User: The target is HxsD, a His-Xaa-Ser system protein from Gammaproteobacteria.

Target sequence: MESSQYVVDRRLYSDDVVARAAHRYTGKHKVELRIEGDTIVASFESPSLPEDIDASFARDLLDERLRAQVRAETAGLQEELLKAALAQAQPPVTPDVQV

Starting 84-residue minibinder: SLLIRLIDANDFLAKILSLVAMSGDPRISRAVREIEEKVAATDDPIEQFNLHQAGFEKMASDGLINKKLIRLLRQYFKRIRKHQ

Co-folded model of the target and the binder:
Amino acid sequence: MESSQYVVDRRLYSDDVVARAAHRYTGKHKVELRIEGDTIVASFESPSLPEDIDASFARDLLDERLRAQVRAETAGLQEELLKAALAQAQPPVTPDVQV
Amino acid sequence: SLLIRLIDANDFLAKILSLVAMSGDPRISRAVREIEEKVAATDDPIEQFNLHQAGFEKMASDGLINKKLIRLLRQYFKRIRKHQ
């Protein structure tokens, strides 16, 4: 059984971003996240860890941060789009209004 | 990373297509199915995004989606492409 830890700076990566990046590894690894002050310690455990797991996780942190930025830039517009699509699909509010 | 943004956008646009198809109008349902089939025929996120955009523009041209929806969609397409 092999293990590795990666220390994440919470000033650079939000807790949500760290959780999303770490979740990518739960299929093949036991993954734990522990908050330690200004850091999150990500622990990976499996029978065989990839040699490049640190570089891989660092890359995934950057990717998830970019995704979060894109979502934040479009979140209000996505909400308006959902409302507009639902309104087009819905029947009239009250069928007995103005016959 | 640009492809990640397009994959997320394509997932969202597919949800919008599904909601629009819930109107019960057979013309809308048929148009949505045609877009979904074209998108499913490719694995390229760039082509999928282009097909979504072209499909919604055609629906607007055919009067199948209202002005508010297509206006918001155009803003969304522009914002997604701005980071490519």

Where is the site?

Reply: It is a helical stretch near the target's C-terminus, roughly R59 to A89, facing the binder's first and fourth helices. All structures and binding outcomes here are computed rather than measured. Each variant is compared with its parent, the best design so far.

User: Does the L19→E/L69→Y/L73→M variant gain or lose affinity?

Reply: It is predicted to lose affinity. The three binder leucines cover target L81, A84, A85 and L86. Adding charge and bulk may disrupt this nonpolar fit, but the variant has no reliable pose, and no single substitution can be blamed.

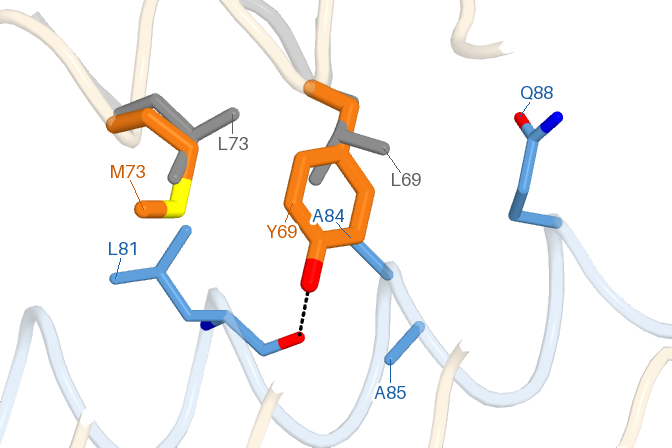
L69→Y and L73→M near target L81, A84, A85 and Q88, with old side chains gray, new ones orange and target residues blue. Throughout, dashed lines are the polar contacts of just the one model drawn; the text goes by what most predictions agree on, which may be fewer bonds.

User: How would you describe the impact of F12→Y on binding?

Reply: Negative, by prediction. Binder F12 rests against target Q78, L81 and L82. Tyrosine adds only a hydroxyl, which may be costly to bury beside leucines, though its placement is uncertain.

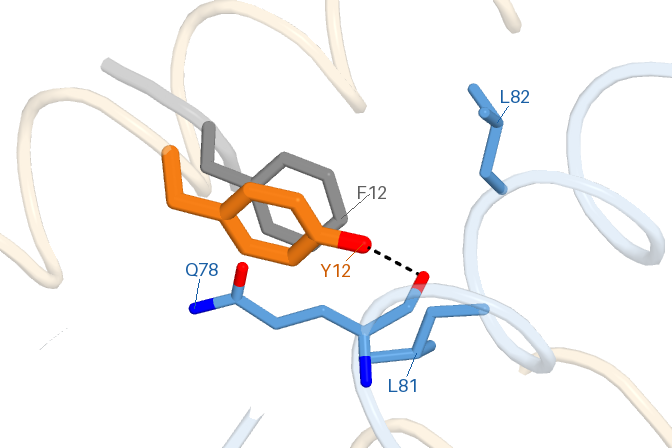
F12→Y beside target Q78, L81 and L82.

User: Does the binder bind better with R79→K?

Reply: No, predicted binding is about the same. Binder R79 hydrogen-bonds to the backbone of target E73 and touches T74. Lysine gives up that bond and lies against target T74 and L77, apparently an even trade.

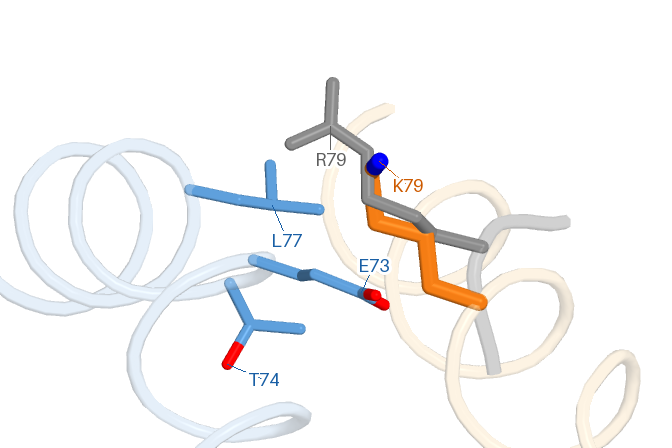
R79→K with target E73, T74 and L77.

User: After F12→R/S23→T, does it bind more or less avidly?

Reply: Less avidly, the prediction suggests. Binder S23 only grazes target Q88 and A89, so the likelier cause is replacing F12 with a charged side chain beside target L81 and L82. No dependable pose is available to confirm that.

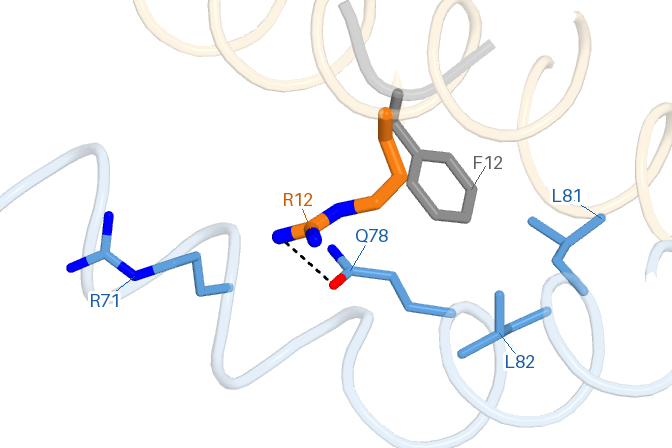
F12→R near target R71, Q78, L81 and L82.

User: Does F12→Y/L72→N gain or lose affinity?

Reply: It loses predicted affinity. The tyrosine is already unfavorable alone, and asparagine shortens and polarizes a side chain that meets target L77, E80 and L81. The new contacts are unresolved, as is asparagine's share of the loss.

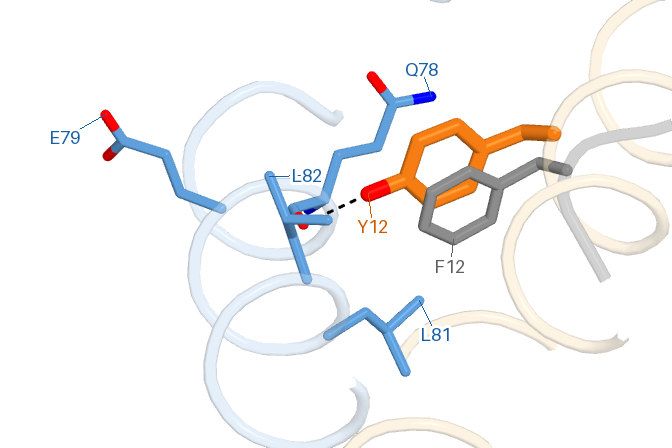
F12→Y with target Q78, E79, L81 and L82.

User: What is the impact of L2→N/D8→Q/L19→I?

Reply: Positive for predicted binding, so this becomes the parent. Binder position 2 has no lasting contact either way, and I19 meets target A85 and L86 as leucine does. Binder Q8 trades salt bridges with target R67 and R71 for contact with V70. Elsewhere, binder K15 reaches target L82, while binder I4 and L72 leave target D63 and L77, respectively. These shifts do not clearly explain the gain.

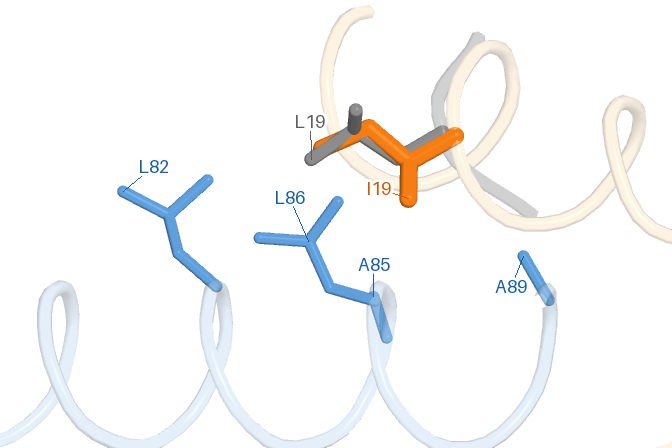
L19→I beside target L82, A85, L86 and A89.

User: Is binding better with K15→A/L72→F?

Reply: No, it is predicted to be worse. Alanine loses the lysine's contact with target L82, while binder F72 keeps the leucine's partners, target E80 and L81. Either the lost contact or a poorer fit of the ring could be responsible.

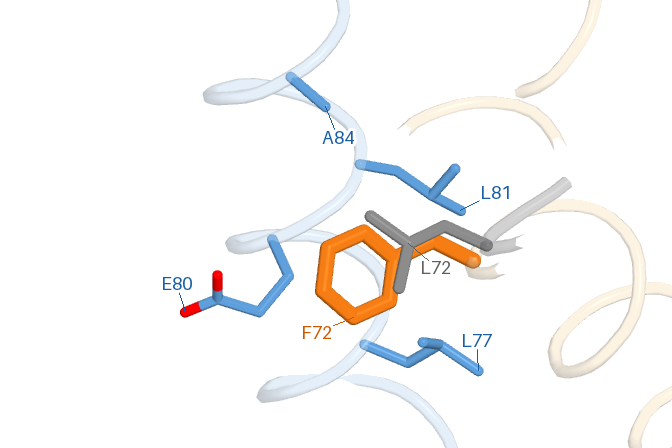
L72→F near target L77, E80, L81 and A84.

User: After S1→D/L73→V/Y76→W, is binding more or less avid?

Reply: Less avid, as modelled. In the parent, S1 merely brushes target L66, but binder L73 and Y76 both meet target L81, and the tyrosine hydrogen-bonds to target Q78. Valine's shorter reach and tryptophan's bulk may spoil this arrangement, although the variant cannot be placed reliably.

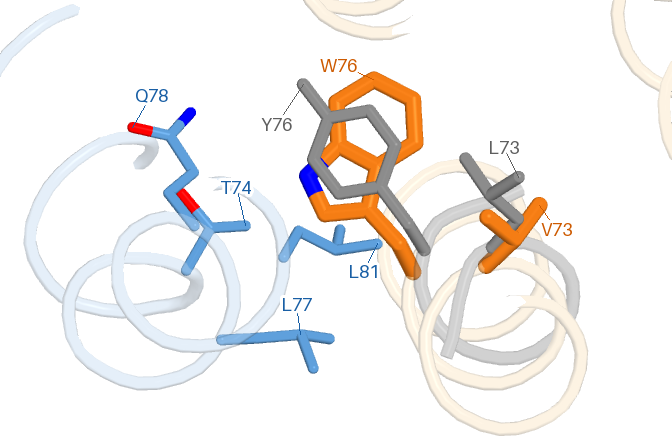
Y76→W and L73→V with target T74, L77, Q78 and L81.

User: Does Y76→I gain or lose affinity against the parent?

Reply: It is expected to lose affinity. Isoleucine still touches target T74, L77 and L81, and binder L72 regains target L77, but the hydrogen bond to target Q78 disappears. Nonpolar contact alone seems insufficient to replace tyrosine's ring and hydroxyl.

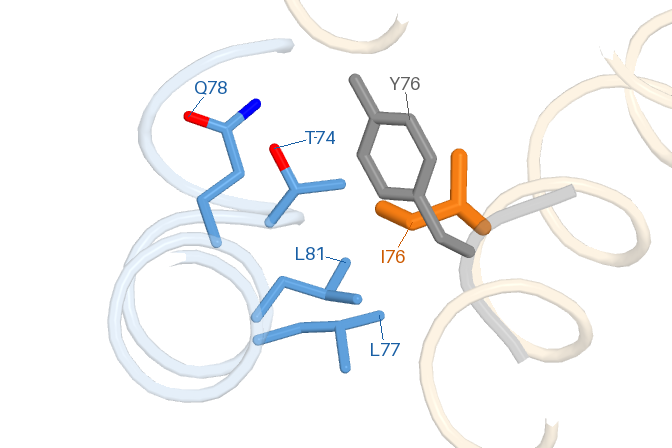
Y76→I beside target T74, L77, Q78 and L81.

User: How would you describe the impact of Q53→E/R79→I?

Reply: Most likely negligible for computed binding. Binder position 53 stays out of steady contact. Binder I79 loses the bond to the target E73 backbone and only skims the surface, while binder I4 and L72 regain target D63 and L77. Again the arginine looks replaceable, and the parent stays.

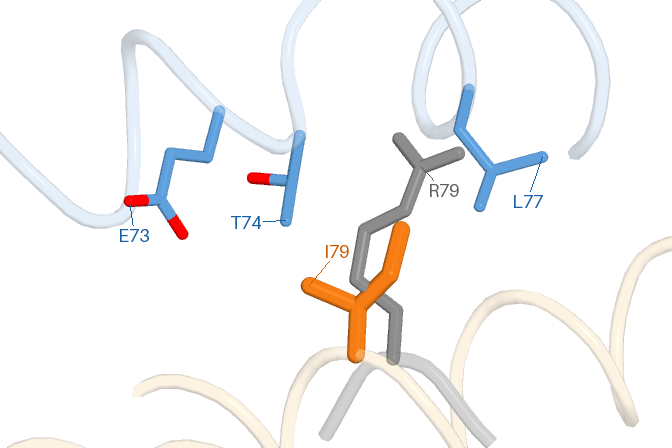
R79→I near target E73, T74 and L77.

User: Does it bind better with F12→Y/Y76→R/H83→F?

Reply: No, predicted binding is far worse. Binder H83 hardly reaches target E73 in the parent, whereas binder F12 and Y76 both engage target Q78 and L81. Altering both rings, one to a charged group, plausibly disrupts the central packing, but no trustworthy pose emerges.

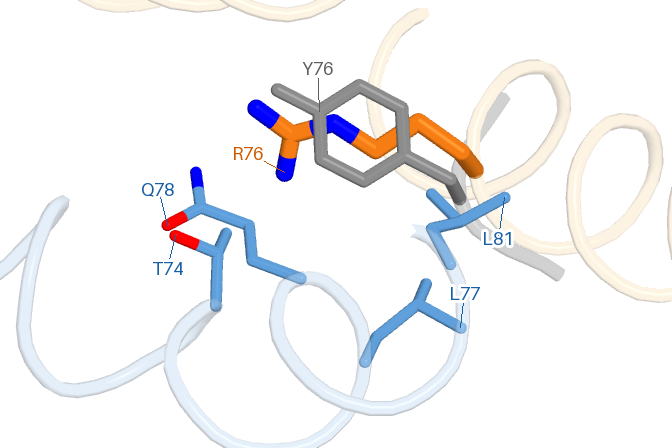
Y76→R with target T74, L77, Q78 and L81.

User: After F12→R/I65→Y/L73→P, does it bind more or less avidly?

Reply: Far less avidly, by prediction. In the parent, F12 and L73 share target L81, and binder I65 lies against target Q88. The new contacts are uncertain, but arginine would bring charge to a nonpolar patch, and proline could distort the binder's fourth helix.

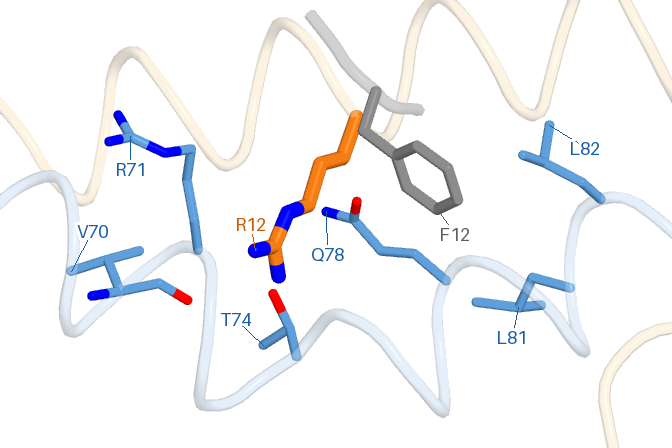
F12→R, with the variant laid onto the parent's pose, near target V70, R71, T74, Q78, L81 and L82.

User: Does I4→G/Q8→D gain or lose affinity?

Reply: It gains a great deal of predicted affinity and becomes the parent. Binder D8 exchanges contact with target V70 for the original salt bridges to R67 and R71. Binder G4 gives up isoleucine's contact with target L66 and hydrogen-bonds through its backbone to target D63, perhaps because glycine allows a closer approach. Binder R5 and H83 now meet target L66, and binder L72 regains target L77. Neither substitution appears alone, so the credit cannot be divided.

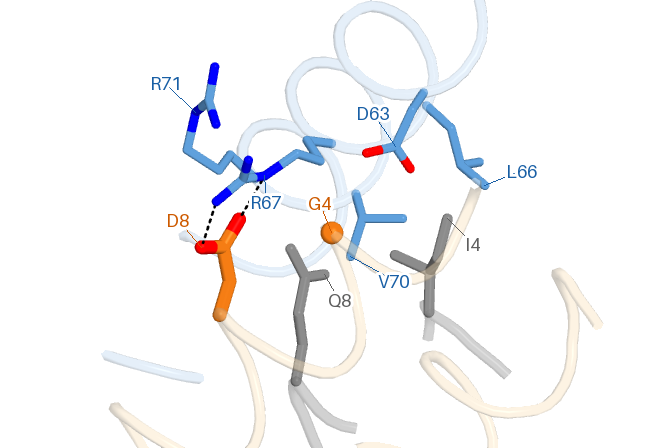
Q8→D and I4→G with target D63, L66, R67, V70 and R71.

User: What is the impact of R5→F on binding?

Reply: Positive in the prediction, and it is carried forward. Both side chains lie on target L66 and V70, but an aromatic ring probably suits that hydrophobic pair better than charged arginine. Binder N2 also picks up target D63, while binder H83 leaves target L66.

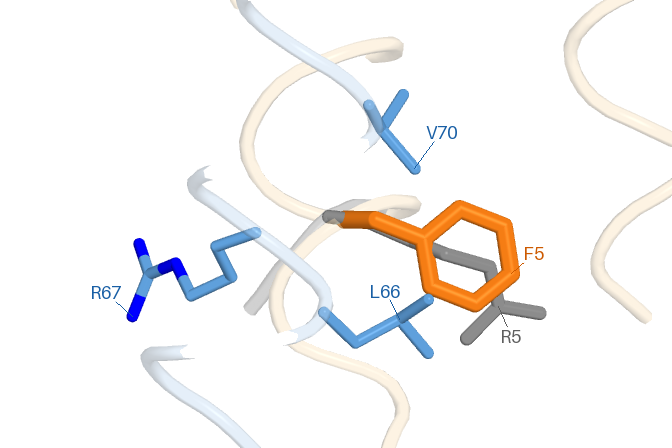
R5→F beside target L66, R67 and V70.

User: Does it bind better with R30→E/A54→S?

Reply: No, about the same as modelled, so the parent stays. These positions, in the binder's second and third helices, make no sustained target contact before or after. Binder L72 loses target L77 at no evident cost.

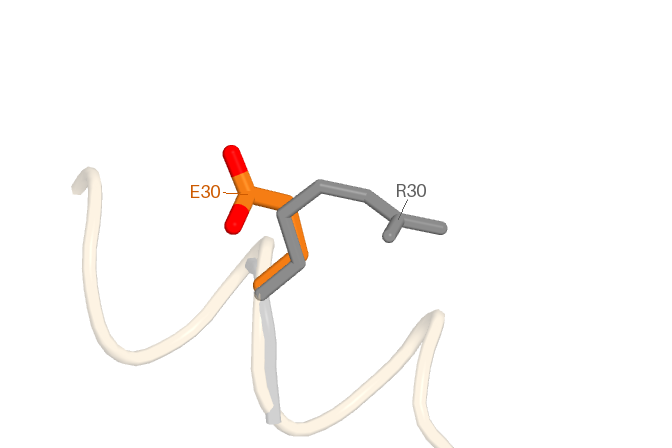
R30→E, with no target residue close enough to be drawn.

User: After L3→F, is binding more or less avid?

Reply: Apparently neither; predicted binding looks unchanged, and the leucine stays. This binder loop residue hydrogen-bonds to target D63 through its backbone in both forms, which may explain the tolerance. Binder K15 gains contact with target L82 without clear benefit.

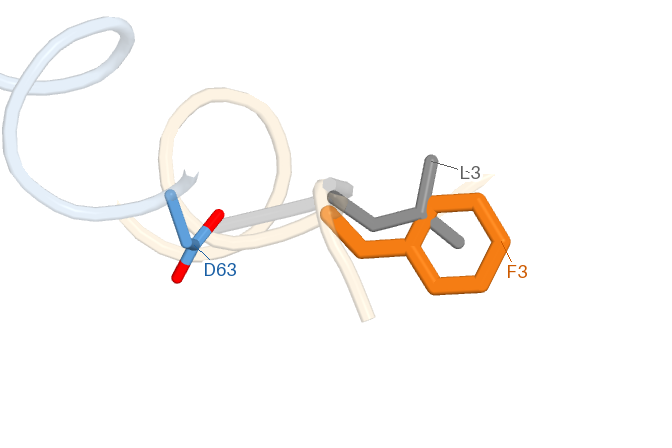
L3→F near target D63.

User: Which design is best overall?

Reply: The one carrying L2→N/I4→G/R5→F/L19→I, with D8 as in the start. It is predicted to bind far better than the starting design, with a confidently modelled interface.

Its sequence: SNLGFLIDANDFLAKILSIVAMSGDPRISRAVREIEEKVAATDDPIEQFNLHQAGFEKMASDGLINKKLIRLLRQYFKRIRKHQ

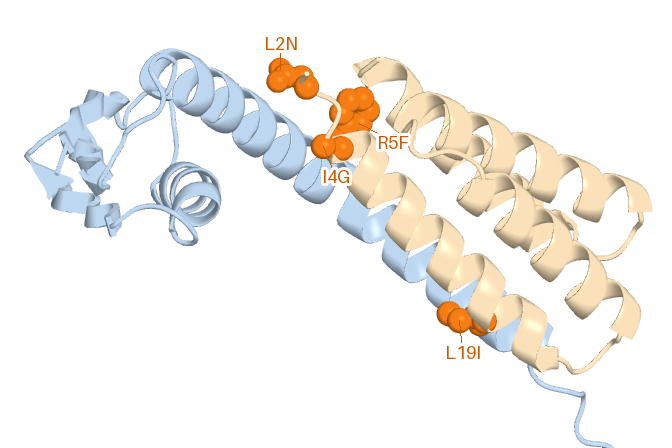
The whole final complex, with the target pale blue, the binder pale orange and side chains that differ from the start as orange spheres.

User: What does this target want from a binder?

Reply: The predictions favor hydrophobic cover along the target's helical site, edged with polar contacts. At the center, they prefer binder F12 against target Q78, L81 and L82, and binder Y76 across target T74, L77 and L81, with a hydrogen bond to Q78. Aliphatic binder residues I16, I19, L69, L72 and L73 extend that cover to target A85 and L86, while the binder's 64–66 loop holds target Q88, partly through backbone hydrogen bonds.

At the other end, they favor phenylalanine at binder position 5 over target L66 and V70. They also favor, as a pair, glycine at 4 beside target D63 and aspartate at 8 facing target R67 and R71.

Binder positions 3, 30, 53, 54 and 79 tolerate the substitutions tried. The predictions disfavor a hydroxyl at 12 and isoleucine at 76. With less certainty, since the substitutions come in groups, they also argue against charge at 12, 19 or 76 and against replacing the fourth helix's interface leucines.